Interviewer: How does a small protein cover greasy side chains while also satisfying a strand's backbone hydrogen bonds? That is the problem facing a 65-residue minibinder against an MmeI-like N-terminal domain-containing protein from Bacillota.

The target is: MTDIEKRAAAKKFAEIWKDQGYEKGQSQPFWISLLRDVMGVKNPEQFIIFEDQVVLDHTSFIDGIIPETHVLIEQKGINKDLRKAIKQSDGTMLSPFQQAKRYSADLPYSKRPRWIVTCNFKAFLIYFNHTR

The starting binder is: GGLFRFEGLVDTPGELEPTVVLVVDDPNVSEEASAEARDILASVLVNPGVTRDDIRRMARRLAAR

This is the structural model for those sequences.
């Protein structure tokens, strides 16, 4: 894609998703459009994996994983503050990043993400995951 | 205005601090800066060869504008 095409695609994407994302369930069309229309991924449905049940006791799901680039995605609705801790079922207070970090710790080392991205449809907080 | 705004870089982030923060639909951002912020996000998401230092370099360049 040319620079002009990239800028036009990003502008169109932002217009479509402006004032959207009040439901977490809008995550899949959001990420598919971002990857295909803005980032130029030809087969986004095979590039990102949604709701992967590979963590913990088989009742926890990771919102999104991009295996090729080792990205773990934790998705929240547009009204959520990505830096604010949220009470978990066990009473622990964890931010979206801390939730994602907890999930990543249960993965085999070969599958642990290099990047954790938390997103609420209008912001992306990008964390480099230090693996030792 | 551009559509992606670089909000911050933390060189030595604490456990709860992001390395890079991007915001969509910021009318105060130039088109050039927006395109560079988009490229940071794209590098993380779709480029398997990108390193943390690559991303930090891109972000530092953008923050200096």
């Amino acid at each position: 894609m040319t620079d002009i095409e990239k800028r036009a695609a990003a502008k169109k994407f932002a217009e479509i998703w402006k004032d959207q994302g009040y439901e977490k369930g809008q995550s899949q069309p959001f990420w598919i459009s971002l990857l295909r229309d803005v980032m130029g991924v030809k087969n986004p449905e095979q590039f990102i994996i949604f709701e992967d049940q590979v963590v913990l006791d088989h009742t926890s799901f990771i919102d999104g994983i991009i295996p090729e680039t080792h990205v773990l995605i934790e998705q929240k609705g547009i009204n959520k503050d990505l830096r604010k801790a949220i009470k978990q079922s066990d009473g622990t207070m964890l931010s979206p990043f801390q939730q994602a970090k907890r999930y990543s710790a249960d993965l085999p080392y070969s599958k642990r993400p290099r990047w954790i991205v938390t997103c609420n449809f209008k912001a992306f907080l990008i964390y480099f995951n230090h693996t030792r | 205005g551009g559509l992606f705004r670089f909000e911050g870089l933390v060189d030595t982030p604490g456990e709860l601090e992001p390395t890079v923060v991007l915001v969509v639909d910021d009318p105060n951002v130039s088109e050039e800066a927006s395109a560079e912020a988009r490229d940071i996000l794209a590098s993380v998401l779709v480029n398997p060869g990108v390193t943390r230092d690559d991303i930090r370099r891109m972000a530092r360049r953008l923050a200096a504008r």

Designer: The binder pairs its second strand with a target strand and lays its first helix across the neighbouring hydrophobic surface. All structures and binding effects here are computed, not measured.

Interviewer: Would V24H with R38D in the binder be a gain or a loss for binding?

Designer: Neither is predicted, so the start remains the current lead. On the second strand, H24 trades packing against target A14 and F124 for a hydrogen bond to the F121 backbone. In the first helix, D38 forms a salt bridge with target R7 and removes a like-charge pairing with K6, but loses V38. These exchanges may cancel.

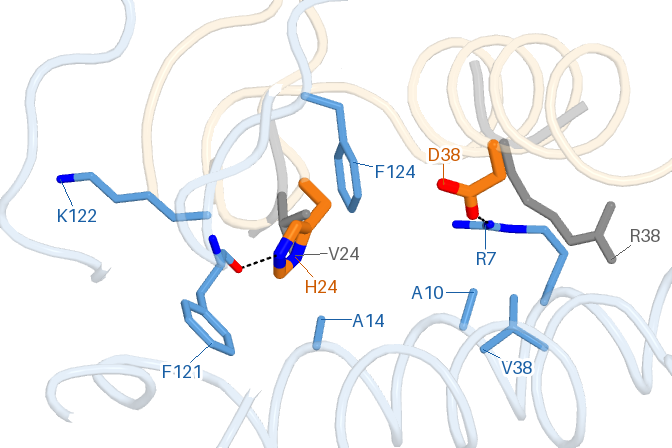
V24H and R38D near target R7, F121 and K122, with old side chains gray, new ones orange and target residues blue. Dashes in these pictures mark polar contacts in a single prediction; the text follows the consensus of the predictions, so the two can differ.

Interviewer: Is G2P with E15G deleterious?

Designer: No, it is modelled as neutral. Position 2, on the first strand, has no lasting target contact either way, and position 15, on the second, only grazes the target before and after.

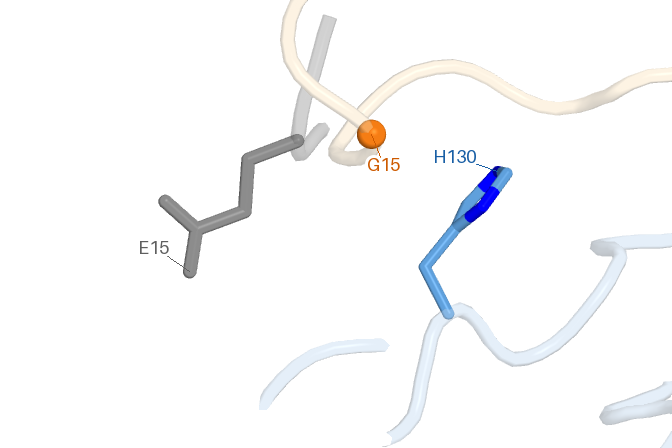
E15G beside target H130.

Interviewer: Does L41Y with L45W improve recognition?

Designer: No, predicted recognition worsens. In the first helix, L41 rests against target M39 and F124, whereas Y41 merely brushes I126. W45 reaches new neighbours but leaves target L35 and I66. Tyrosine's hydroxyl may suit this greasy surface poorly, though either substitution could be responsible.

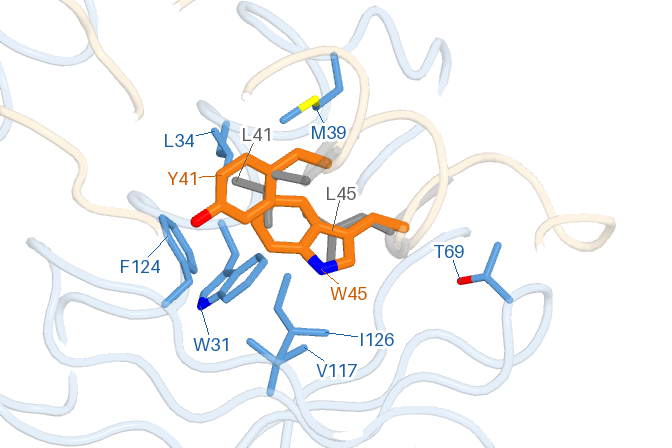
L41Y and L45W among target W31, M39, F124 and I126.

Interviewer: Would L22A be a gain or a loss?

Designer: Neither one, by prediction. This strand position loses side-chain contact with target I126 but keeps its backbone hydrogen bond to F124, which may matter more.

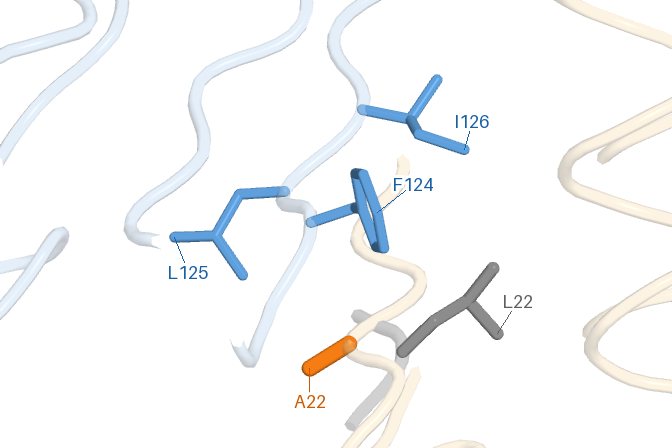
L22A beside target F124 and I126.

Interviewer: Is L16M deleterious?

Designer: No, its computed effect is neutral. Early in the second strand, flexible methionine keeps target Q98 and adds F97, without evident benefit.

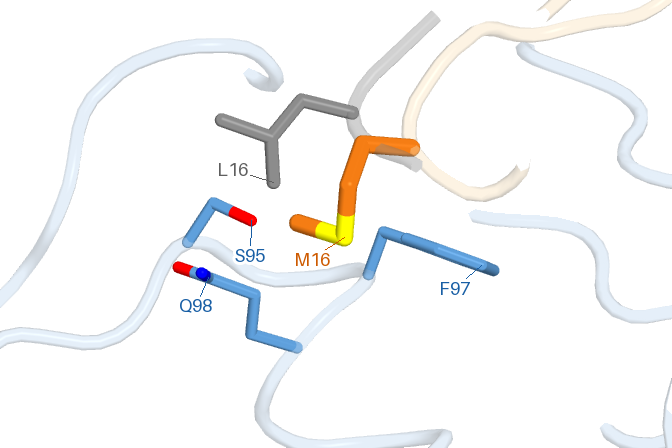
L16M near target F97 and Q98.

Interviewer: Does L22F with V24Y confer better recognition?

Designer: No, modelled recognition is about the same. F22 reaches target F13, and Y24 reaches target W17 and K18. However, binder T19 and V20 lose their backbone bonds to target I126, so lost strand pairing may offset the aromatic packing.

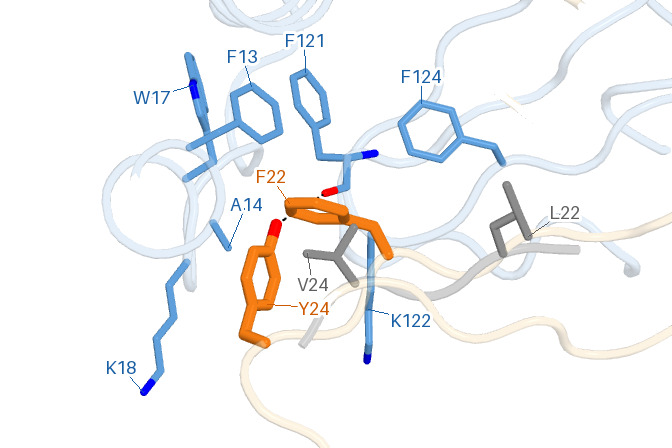
L22F and V24Y near target F13, W17 and K18, with the old binder laid onto the new pose.

Interviewer: Would F4G with V46W help or hurt?

Designer: Neither, the predictions say. Removing the first-strand ring loses contact with target A10, while W46, ending the first helix, adds target V41 to F47. One substitution could be masking the other.

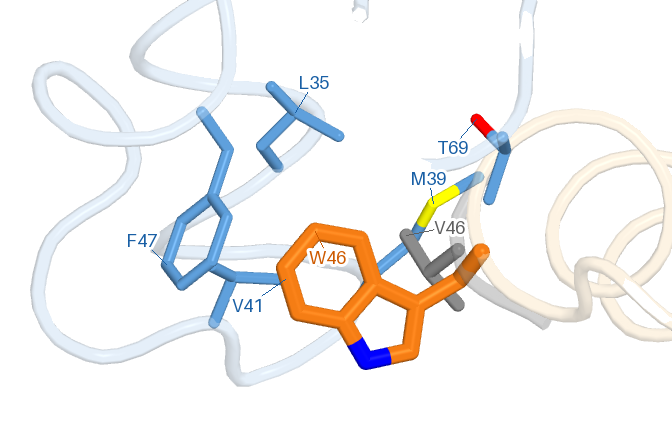
V46W beside target V41 and F47.

Interviewer: Is L41W with V46I harmful to binding?

Designer: No, it is predicted to be neutral. W41 keeps target M39 and F124 and adds W31, L34, V117 and I126, while I46 stays against target F47. Binder L45 loses target W31 and L35, so the large ring may mostly redistribute packing.

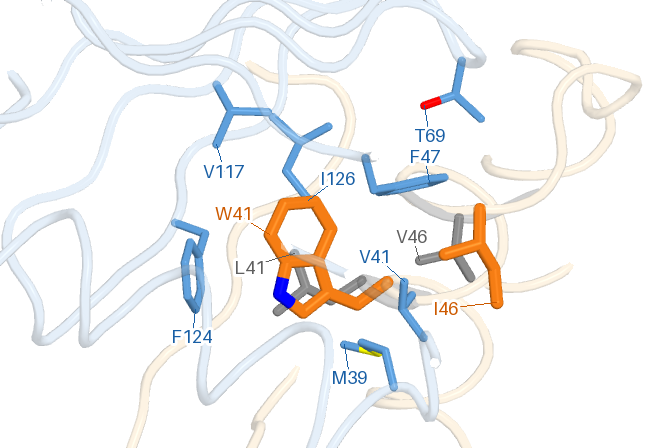
L41W and V46I among target M39, F47, F124 and I126.

Interviewer: Does E31D improve recognition?

Designer: No, computed recognition is unaffected, and the start is still the current lead. The shorter acid in the first helix touches target R7 but loses the salt bridge, suggesting that this bridge contributes little.

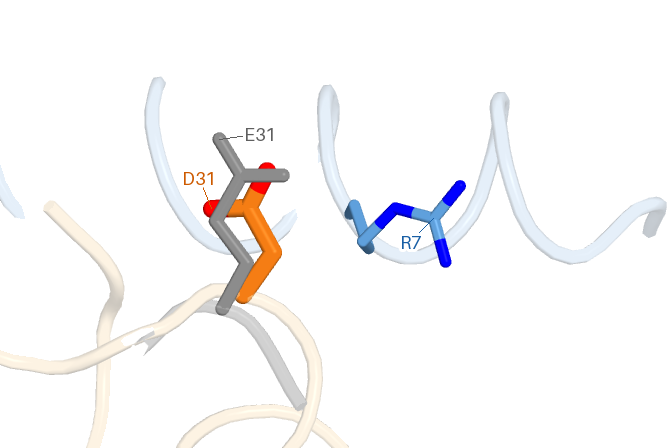
E31D beside target R7.

Interviewer: Would L3Y with V24W be a gain or a loss?

Designer: A predicted gain, and this variant becomes the current lead. W24 keeps its backbone bond to target K122 and extends its packing to F13 and L34. On the first strand, Y3 exchanges target A10 for E15, keeping K11 and A14. Burying the indole plausibly helps, but neither substitution appears alone.

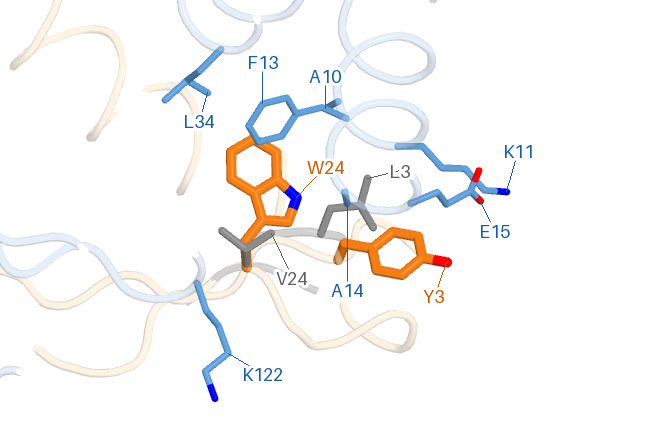
L3Y and V24W among target K11, F13, A14, E15 and L34.

Interviewer: On that background, is L41V with V44A deleterious?

Designer: Yes, predicted binding suffers. V41 still meets target M39 and F124, adding I126, and A44 still meets target W115 and I126. The smaller helix side chains may fill the space less snugly. Binder V20 also loses its backbone bond to target I126.

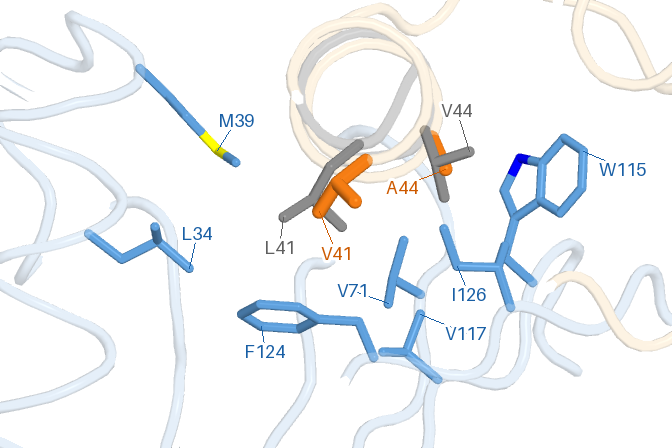
L41V and V44A near target M39, W115, F124 and I126.

Interviewer: Does F4Q with E32W confer improved recognition?

Designer: No, modelled recognition worsens. In the current lead, F4 lies against target F124, whereas polar Q4 only skims target A10, and neighbouring Y3 loses target K11 and A14. Helix position 32 makes no steady contact either way. Losing the ring is the likelier cause, though unproven.

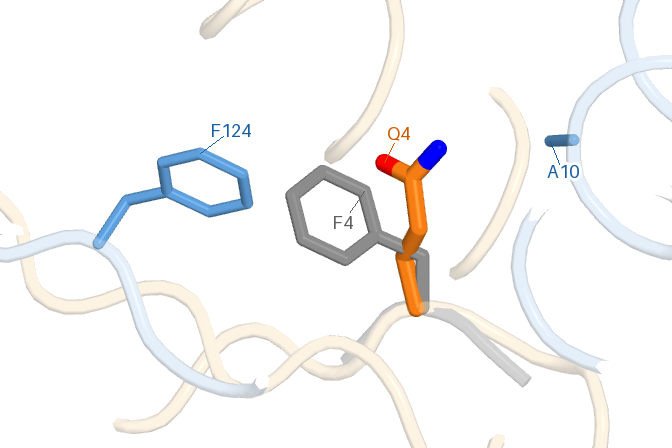
F4Q near target A10 and F124.

Interviewer: Is F4Y with V50A a gain or a loss?

Designer: A computed loss. Y4 still contacts target F124, while A50, in the loop between the helices, loses the backbone hydrogen bond to target R114. That missing bond, or the cost of burying a hydroxyl, could explain it.

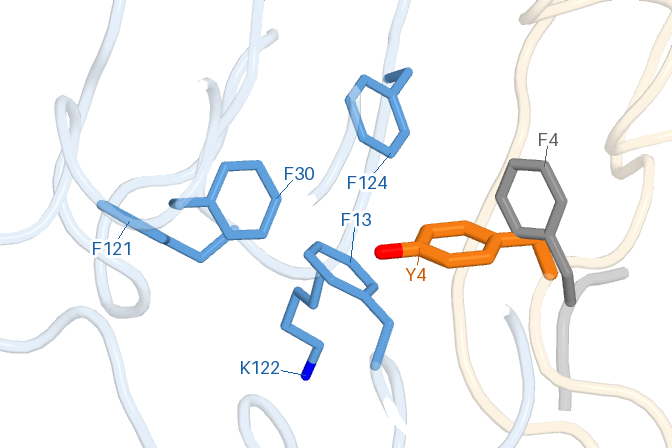
F4Y near target F13 and F124.

Interviewer: Is L16M with R38L deleterious?

Designer: No, it is expected to be neutral. M16 touches target F97 and Q98, as leucine does in the current lead. L38 exchanges target A10 for K6 and V38, and shedding its positive charge brings no apparent advantage.

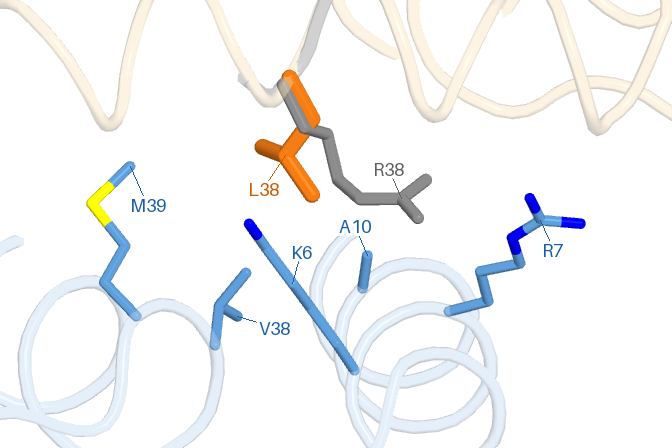
R38L near target K6, A10 and V38.

Interviewer: Does T19Q with V20I improve recognition?

Designer: Yes, predicted recognition improves, and both substitutions join the current lead. Both strand positions keep their backbone bonds to target I126, and I20 adds packing against it. Binder L45 and V46 also gain target M39. Isoleucine suits strands and its extra carbon may tighten the fit, though Q19 could contribute.

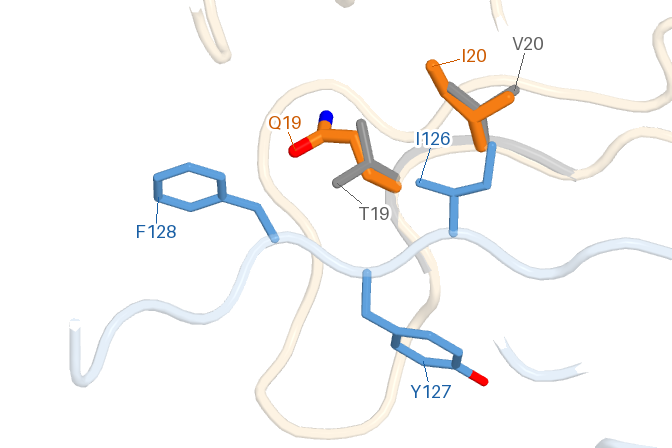
T19Q and V20I beside target I126, Y127 and F128.

Interviewer: Would P18V be a gain or a loss?

Designer: A modelled gain, so it is carried forward. P18 nestles against target R83, L125 and Y127, whereas V18 forms a backbone hydrogen bond with target I126. Valine supplies the amide hydrogen that proline lacks, which probably favors strand pairing. The pose shifts too, moving binder F4 from target F124 to A10, F13 and L34.

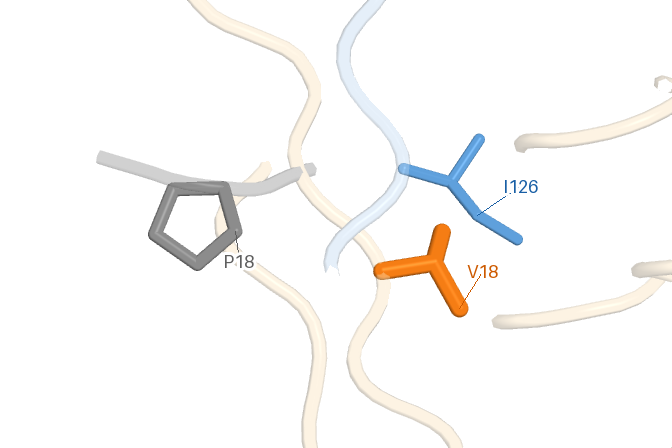
P18V beside target I126, with the old binder laid onto the new pose.

Interviewer: Is V44W with N47Y deleterious?

Designer: Yes, according to the predictions. W44 keeps target W115 and I126 and adds V71 and V117, while loop position 47 scarcely reaches target T69 either way. Binder F4 loses target F13 and L34, and binder E31 its salt bridge to target K11. The added bulk may unsettle packing elsewhere.

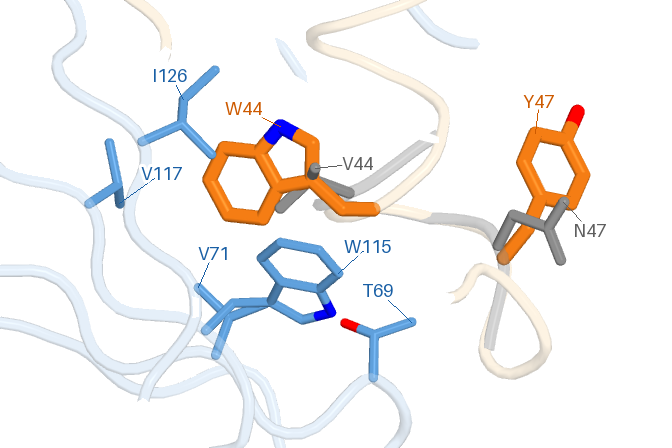
V44W and N47Y among target T69, V71, W115 and I126.

Interviewer: Which variant is best overall?

Designer: The one carrying L3Y, P18V, T19Q, V20I and V24W. Its predicted binding is far better than the start's, and its interface is modelled with confidence.

Its sequence is: GGYFRFEGLVDTPGELEVQIVLVWDDPNVSEEASAEARDILASVLVNPGVTRDDIRRMARRLAAR

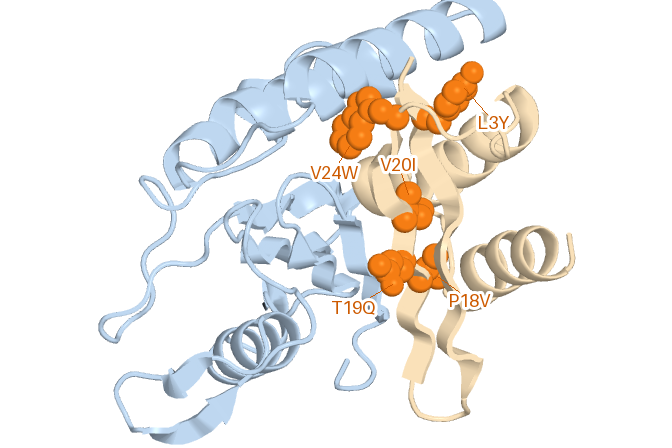
The final complex, with the target pale blue, the binder pale orange and side chains that differ from the start as orange spheres.

Interviewer: What does this target want from a binder?

Designer: The predictions favor a regular strand, with binder L16, V18, I20 and L22 bonding to the backbones of target F128, I126, F124 and K122, respectively. Valine is preferred to proline at 18, and polar E17 and Q19 engage target R83. Aromatics sit alongside: Y3 against target K11, F4 against target F13 and L34, and W24, in the final pose, against target A14 and K18.

They also favor medium-sized aliphatic side chains at binder 41, 44, 45 and 46, covering the patch around target W31, M39, F47, W115 and I126. Avoid shrinking 41 and 44 together, and expect little from extra bulk, since variants with aromatics at these positions are neutral or worse. Be wary of polar groups at binder 4, remembering that these cautions all come from paired substitutions.